# Substitutions in a nanobody against glutaredoxin-1

The target is glutaredoxin-1 from Salvator merianae.

Target sequence: MAEQFVKSKLAPNKVVVFGKPGCPYCHKAMDLLNELRLKPGHMEYVDLTARSDTNEIQNYFQQTTGARTVPRIFIGEKCIGGYTDLESLYRSGELKSMLEKIGAL

Starting nanobody, numbered sequentially along the chain: QVQLVESGGGLVQAGGSLRLSCAASGYTSSIYFMGWYRQAPGKERELVAGIVSRSGTTYYADSVKGRFTISRDNAKNTVYLQMNSLKPEDTAVYYCAAYSLDRGYRSYWGQGTQVTVSS

Structure prediction before any mutation:
């Protein structure tokens, strides 16, 4: 169930952030991404606390990405990690290139 | 669209109190989280306190726990930040922020209100 849900949110041309409302790094991640002004429909934020199976989804993240923490960030169906990973890609210029490659910019 | 109007900032002596207010108007049913950020000169903006619209769950930065209290008046779409035992290091511009998910993730920001705590 967790695998199906997570995969249902992903797409090759899309950035997806899984997060929680009280998570400051989730907000920082979304604010960073919004400043890049991605094309409409190419970014989605998924609130894990709106679900009854939050723990199962985070366990799935642990198994498949190496961490269960939020934010869990996917670019073009690949997990890039959390906020510190996003910030690192941004500072290096790699983030813009990745977003252009998937057509989100 | 959501508009945020802040009030309650000012100059206060250390140990004093201030109460910030943030009134939301417009398409406020879309708001899922409201909170307060602050930014001191030369520092990154930080989330100080926030509240989830549906559940009422609160968040506080470690530096303000026990001194600041966020509350909400659901009928007025207004959040309050009660700031007690203020310290000079609380000096910053305080921004109200609201986040919505209804048509994608959007953030809305107030104009900012200055809080200055003198020693």
């Amino acid at each position: 169930m967790a695998e199906q849900f997570v995969k249902s949110k992903l797409a090759p041309n899309k950035v997806v952030v899984f997060g929680k409302p009280g998570c400051p790094y989730c907000h920082k991640a979304m604010d960073l991404l919004n400043e890049l002004r991605l094309k409409p429909g190419h970014m989605e934020y998924v609130d894990l606390t709106a679900r009854s199976d939050t723990n199962e989804i985070q366990n799935y993240f642990q198994q498949t990405t190496g961490a269960r923490t939020v934010p869990r960030i996917f670019i073009g169906e690949k997990c890039i990690g959390g906020y510190t990973d996003l910030e690192s890609l941004y500072r290096s210029g790699e983030l813009k290139s990745m977003l252009e490659k998937i057509g989100a910019l | 669209q959501v508009q945020l109007v802040e009030s309650g900032g000012g100059l206060v002596q250390a140990g004093g109190s201030l109460r910030l207010s943030c009134a939301a108007s417009g398409y406020t049913s879309s708001i899922y989280f409201m909170g307060w950020y602050r930014q001191a000169p030369g520092k990154e903006r930080e989330l100080v306190a926030g509240i989830v619209s549906r559940s009422g769950t609160t968040y506080y930065a470690d530096s303000v726990k026990g001194r600041f209290t966020i509350s909400r008046d659901n009928a007025k779409n207004t959040v309050y930040l009660q700031m007690n035992s203020l310290k000079p290091e609380d000096t910053a511009v305080y921004y109200c922020a609201a986040y919505s998910l209804d048509r994608g993730y959007r953030s809305y920001w107030g104009q900012g209100t200055q809080v200055t705590v003198s020693s």

All structures and binding outcomes here are predicted by computation, not measured at the bench.

1. The variant p.Tyr59Asp/p.Tyr105Lys underperforms the starting design in silico. The nanobody's Tyr59, in CDR2, packs against target Pro24, while Tyr105, in CDR3, hydrogen-bonds to target His27 and rests on Met30 and Tyr45. Trading both rings for charged groups probably sacrifices useful nonpolar contact, though the variant has no reliable pose to inspect. The starting design remains the incumbent.

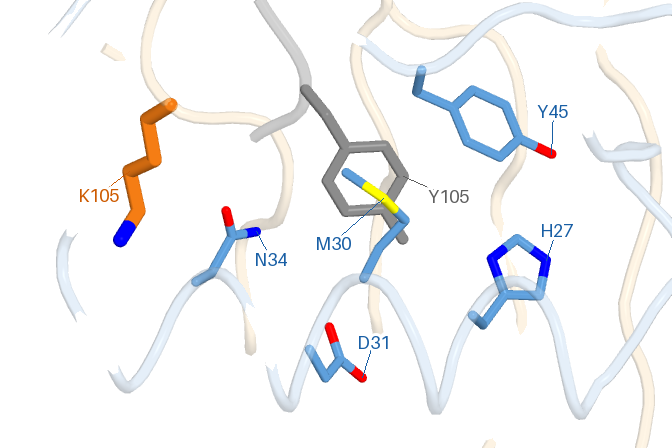
The p.Tyr105Lys substitution overlaid on the earlier pose near target His27, Met30 and Tyr45, with the old side chain gray, the new one orange and target residues blue. Each close-up shows one of several predicted models, with close polar atoms joined by dashes; the discussion ignores those that don't recur across predictions.

2. p.Val52Asp/p.Arg54Lys is predicted to be damaging and is dropped. In CDR2, Val52 touches target Pro21, whereas Arg54 has no consistent partner. The new complex is too uncertain to read, but a carboxylate against a proline ring is a more plausible liability than exchanging one positive residue for another.

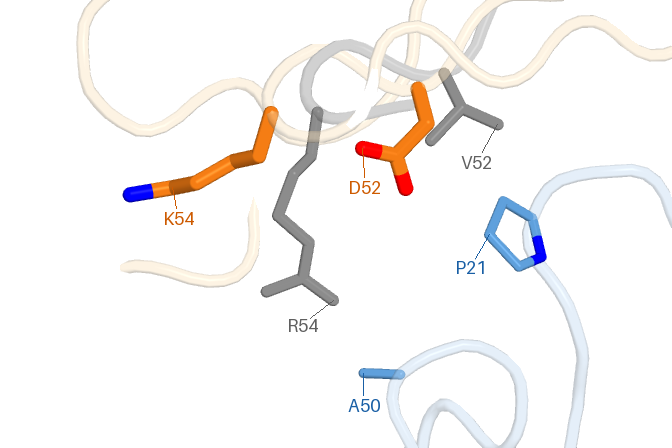
The p.Val52Asp/p.Arg54Lys substitutions with target Pro21 and Ala50.

3. p.Arg54Ile/p.Tyr105Trp outperforms the incumbent in silico by a wide margin and replaces it. Trp105 keeps the packing on target Met30 and Tyr45, lies against His27 instead of hydrogen-bonding to it, and forms a hydrogen bond with Asp31. The nanobody's Tyr32 also gains packing on target Tyr45 and Asp47, hydrogen-bonding to the latter. A broad indole with an NH donor seems suited to this partly nonpolar patch between helix and strand. Ile54, like the arginine, makes no lasting contact, but its contribution cannot be separated out.

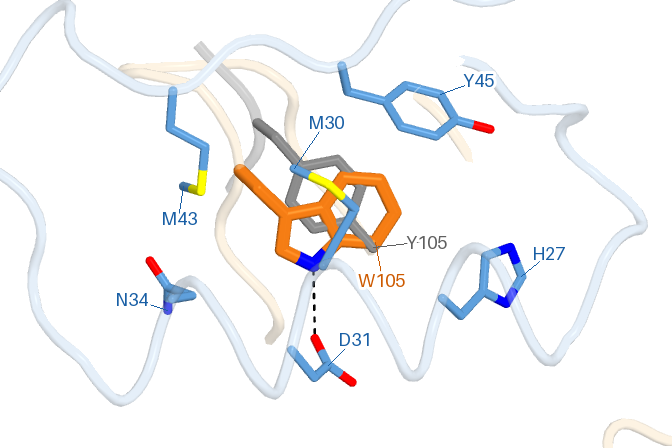
The p.Tyr105Trp substitution with target His27, Met30, Asp31 and Tyr45.

4. With p.Trp105Val/p.Ser107Asn, the prediction is severe damage, so the incumbent stays. Both of these CDR3 residues hydrogen-bond to target Asp31 in the incumbent. Valine can neither supply that side-chain bond nor span His27, Met30 and Tyr45 as the indole does, and asparagine places its polar group farther out than serine. Either change could explain why no dependable pose emerges.

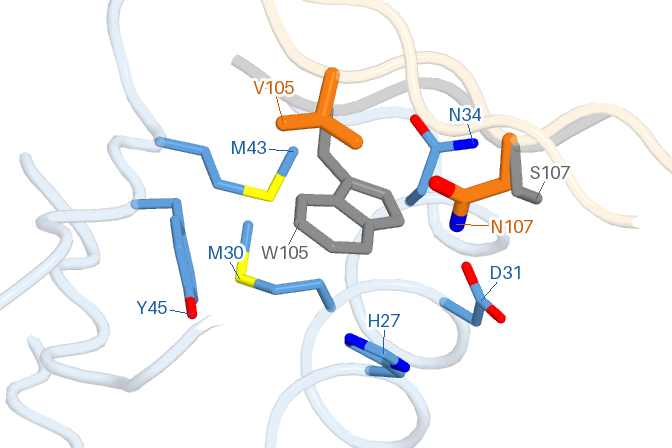
The p.Trp105Val/p.Ser107Asn substitutions on the earlier pose, near target His27, Met30, Asp31 and Tyr45.

5. p.Tyr32Met/p.Gly104Phe underperforms badly in silico and is set aside. Tyr32, in CDR1, lies against target Pro21, Tyr45 and Asp47, and methionine lacks both its ring and a hydroxyl to offer Asp47. Gly104, in CDR3, only grazes target Met30, Met43 and Tyr45. A phenyl ring there might crowd the surface or strain the loop, though the variant's placement is unresolved.

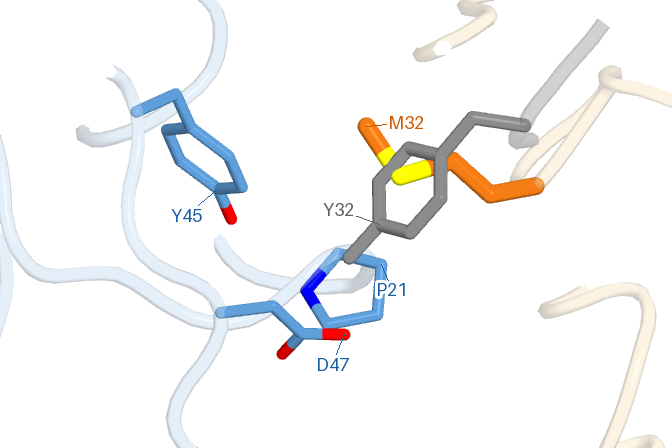
The p.Tyr32Met substitution with target Pro21, Tyr45 and Asp47.

6. p.Tyr32Pro/p.Gly104Leu is predicted to be highly damaging and is not kept. Again there is no trustworthy pose. Proline cannot reproduce Tyr32's hydrogen bond to target Asp47, and it constrains the CDR1 backbone. Both variants at these positions remove the tyrosine and enlarge the glycine, so they cannot tell us which matters more.

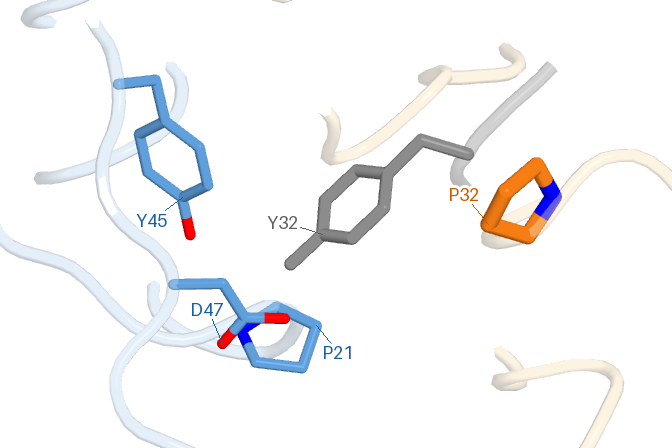
The p.Tyr32Pro substitution with target Pro21, Tyr45 and Asp47.

7. p.Tyr59Gln/p.Tyr99Val is predicted to be strongly advantageous and becomes the incumbent. Tyr59, which by now rests on target Pro21 and Gly22, gives way to a glutamine with no stable contact. In CDR3, Tyr99 packs on target His27, but Val99 meets Pro21 instead. The pose shifts, and the nanobody's framework Tyr37 now packs on target Gly22 and hydrogen-bonds to the backbone of Pro21 and Gly22. In exchange, Tyr32 leaves target Tyr45, Phe33 leaves target His27, and Glu44 loses its salt bridge to target Lys28. Removing bulky rings may let the target's loop settle against the framework, although neither substitution can be credited alone.

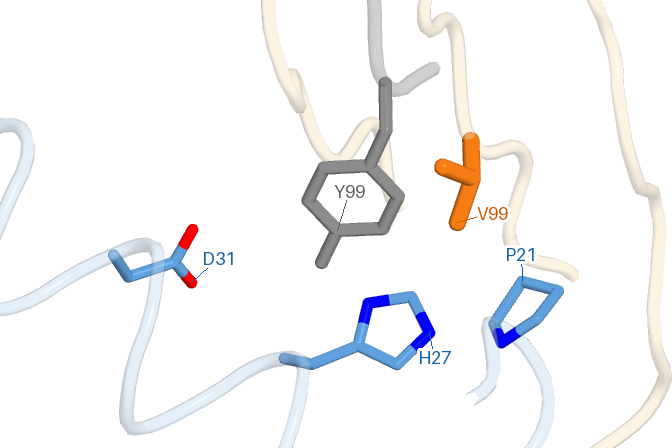
The p.Tyr99Val substitution with target Pro21, His27 and Asp31.

8. In silico, p.Ala97His/p.Arg106Asp greatly underperforms the new incumbent, which stays. Ala97, at the base of CDR3, just brushes target His27, so an imidazole may not fit. Arg106 hydrogen-bonds to target Asn34, and aspartate is much shorter and opposite in charge. With no credible pose for the variant, both explanations remain tentative.

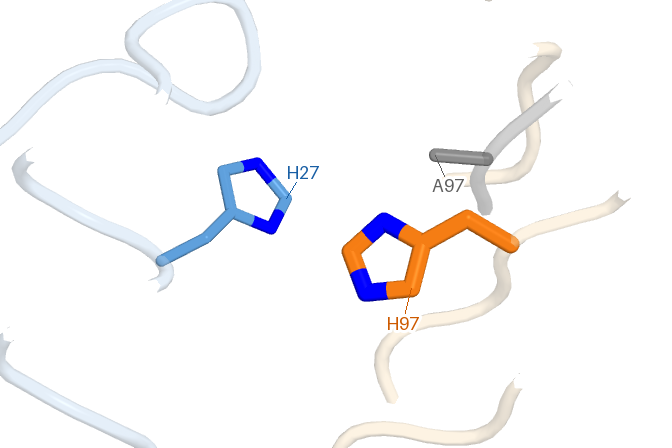
The p.Ala97His substitution with target His27.

9. Heavy damage is predicted for p.Val99Thr/p.Leu101Gln, and it is discarded. These CDR3 residues make nonpolar contacts, Val99 with target Pro21 and Leu101 with target Tyr45. The replacements are roughly similar in size but polar, and the complex is no longer well defined. They may be shedding water without finding hydrogen-bond partners in return.

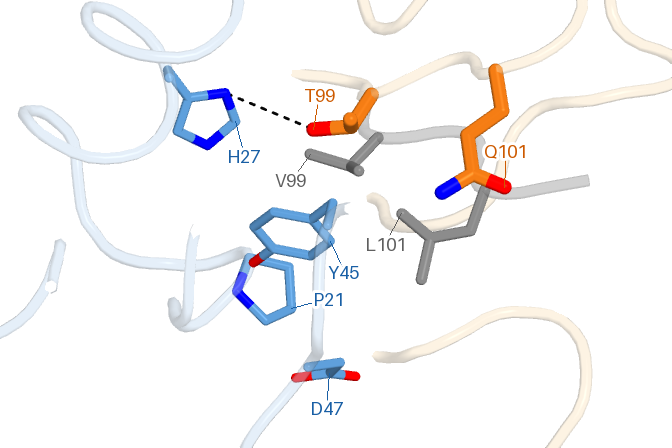
The p.Val99Thr/p.Leu101Gln substitutions with target Pro21, His27, Tyr45 and Asp47.

10. p.Phe33Leu/p.Val99Ile substantially underperforms in silico, leaving the incumbent in place. Phe33, in CDR1, covers target Pro21 and Gly22, and Val99 touches the same proline. Both substitutions preserve hydrophobicity, yet no convincing pose results. Shape may therefore matter here: leucine lacks a flat face, and isoleucine adds a carbon where space could be tight.

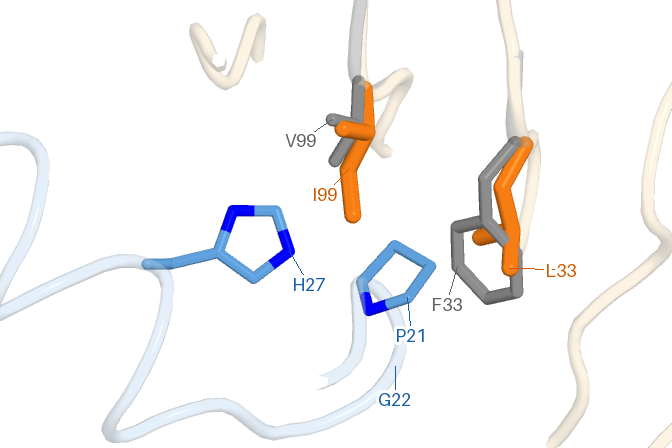
The p.Phe33Leu/p.Val99Ile substitutions on the earlier pose, near target Pro21, Gly22 and His27.

11. The pair p.Tyr32Gly/p.Phe33Ile is predicted to be very damaging and goes no further. It strips CDR1 of the neighboring rings that pack on target Pro21, along with the side chain that hydrogen-bonds to Asp47. Glycine may also loosen the loop, while branched isoleucine is probably a poor match for the surface at target Gly22. The variant cannot be placed reliably.

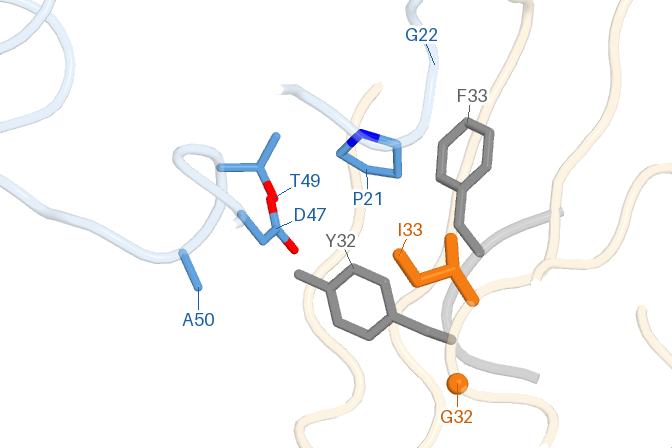
The p.Tyr32Gly/p.Phe33Ile substitutions with target Pro21, Gly22 and Asp47.

12. p.Leu101Asp/p.Ser107Glu underperforms sharply in silico and is rejected. Leu101 lies on target Tyr45, and Ser107 now hydrogen-bonds to target His27. The variant, whose pose is uncertain, brings negative charges toward a face that already carries Asp31 and Asp47, so repulsion is possible. As with glutamine at 101, losing the nonpolar contact may also count.

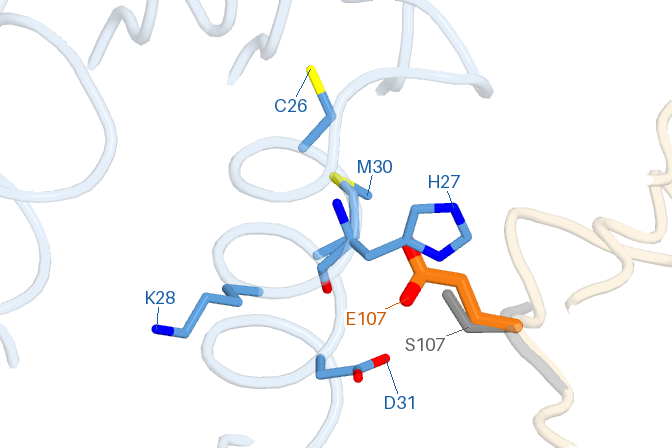
The p.Ser107Glu substitution on the earlier pose, near target His27, Lys28 and Asp31.

13. Restoring the original tyrosines with p.Val99Tyr/p.Trp105Tyr is predicted to do major damage, and the incumbent holds. In the shifted pose, Trp105 packs against target Lys20, Pro21, Cys26, His27, Met30 and Tyr45, with a backbone hydrogen bond to Asn34. Tyrosine would probably fill that site less fully, while a ring at 99 could crowd target Pro21. The variant has no reliable pose despite retaining Ile54 and Gln59, so those two are not enough by themselves.

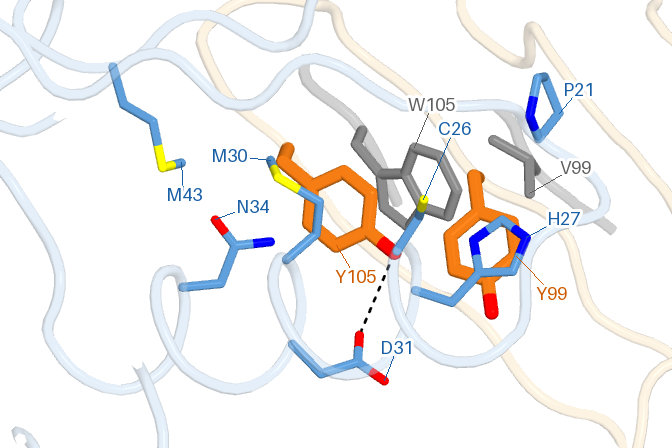
The p.Val99Tyr/p.Trp105Tyr substitutions with target Pro21, Cys26, His27 and Met30.

14. p.Phe33Asn/p.Ala97Leu underperforms by a large margin in silico and is not adopted. A small polar amide replaces the ring over target Pro21 and Gly22, and a bulkier residue takes alanine's place beside target His27. Lost packing and added crowding are both plausible, but the complex is too poorly defined to distinguish them.

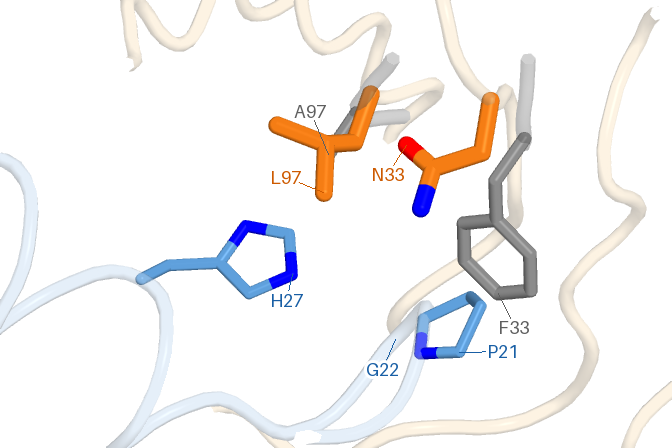
The p.Phe33Asn/p.Ala97Leu substitutions with target Pro21, Gly22 and His27.

15. For p.Trp105Leu/p.Ser107Asn, the predicted effect is strongly damaging, so the incumbent carries on. Leucine is hydrophobic but probably too small to bridge target Pro21, Met30 and Tyr45 as Trp105 does. Asparagine may also miss the geometry of Ser107's hydrogen bond to target His27. No clear binding arrangement emerges.

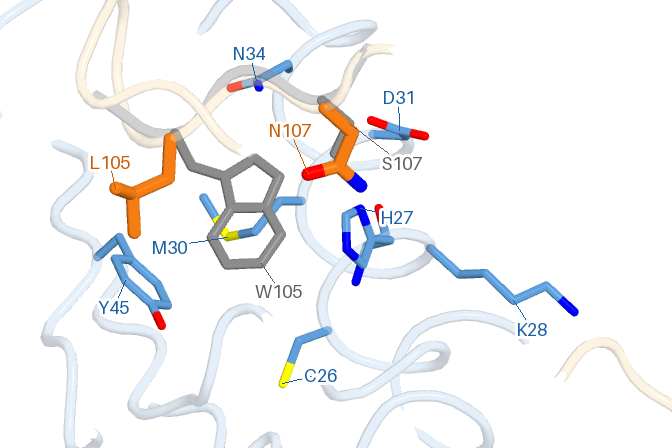
The p.Trp105Leu/p.Ser107Asn substitutions on the earlier pose, near target Cys26, His27, Met30 and Tyr45.

16. p.Phe33Met/p.Ser107Gly markedly underperforms in silico and is left behind, without a dependable pose. Glycine removes the hydroxyl available to target His27, and methionine offers a flexible chain in place of the rigid ring on target Pro21 and Gly22. Leucine, isoleucine, asparagine and methionine at 33 all fit a preference for an aromatic face, though each comes with a second substitution.

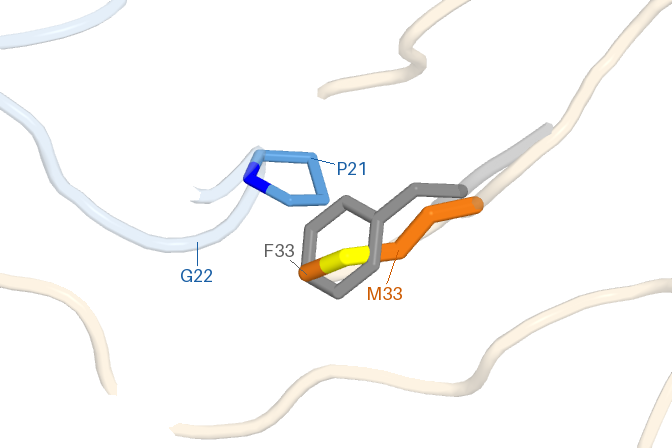
The p.Phe33Met substitution on the earlier pose, near target Pro21 and Gly22.

17. p.Trp105Thr/p.Arg106Asp is predicted to be severely damaging, and the incumbent is retained. Threonine would leave most of the indole's site empty, while aspartate gives up the long side chain of Arg106, a hydrogen-bond partner of target Asn34. Either loss could account for the lack of a settled pose.

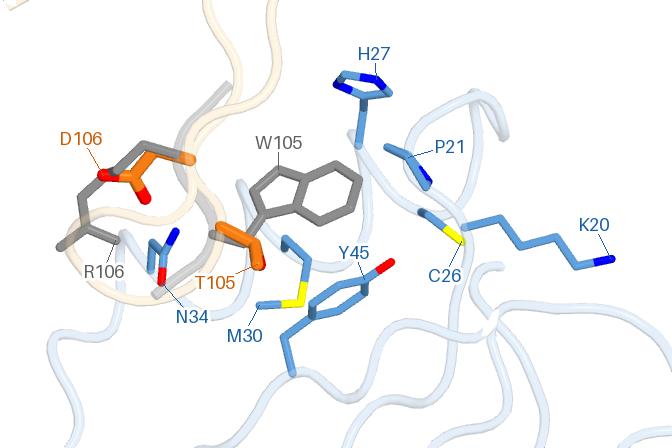
The p.Trp105Thr/p.Arg106Asp substitutions on the earlier pose, near target Pro21, His27, Met30, Asn34 and Tyr45.

The best design overall is variant 7, which carries p.Arg54Ile/p.Tyr59Gln/p.Tyr99Val/p.Tyr105Trp. It far outperforms the starting nanobody in silico, and its interface is modelled with confidence.

Final sequence: QVQLVESGGGLVQAGGSLRLSCAASGYTSSIYFMGWYRQAPGKERELVAGIVSISGTTQYADSVKGRFTISRDNAKNTVYLQMNSLKPEDTAVYYCAAVSLDRGWRSYWGQGTQVTVSS

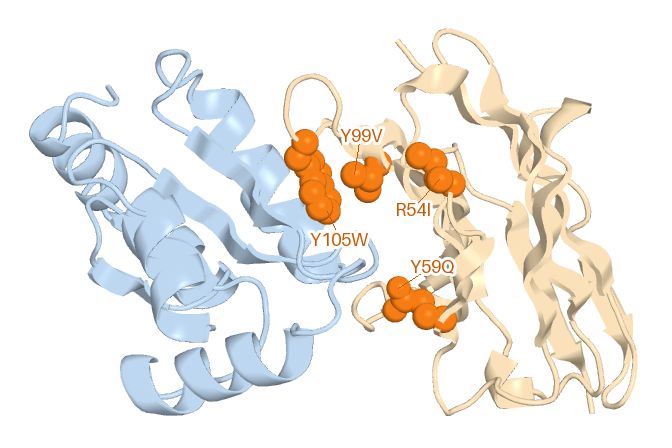
The whole final complex, with the target pale blue, the nanobody pale orange and the side chains that differ from the start shown as orange spheres.

What does this target want from a binder? The predictions favor close cover of its Pro21–Gly22 loop, with aromatic rings at nanobody positions 32 and 33, a compact nonpolar valine at 99, and framework Tyr37 bonding to the loop's backbone. Framework Leu47 adds packing on target Gly22. They also favor a large aromatic, tryptophan, at 105 to reach from that loop to target His27, Met30 and Tyr45, with a nonpolar Leu101 on the same tyrosine and framework Trp109 against the histidine.

Around this packing, the favored design makes hydrogen bonds from Tyr32 to target Asp47, Glu44 to target Tyr25, Arg106 to target Asn34, and both Tyr37 and Ser107 to target His27. Positions 54 and 59 need no steady contact with the target.

The predictions argue against shrinking Trp105, removing the CDR1 rings, enlarging the residues at 97, 99 or 104, putting polar groups at 99 or 101, and adding acidic side chains to CDR3. Because every variant changes two residues, these preferences are inferred from pairs and are less certain for any single position.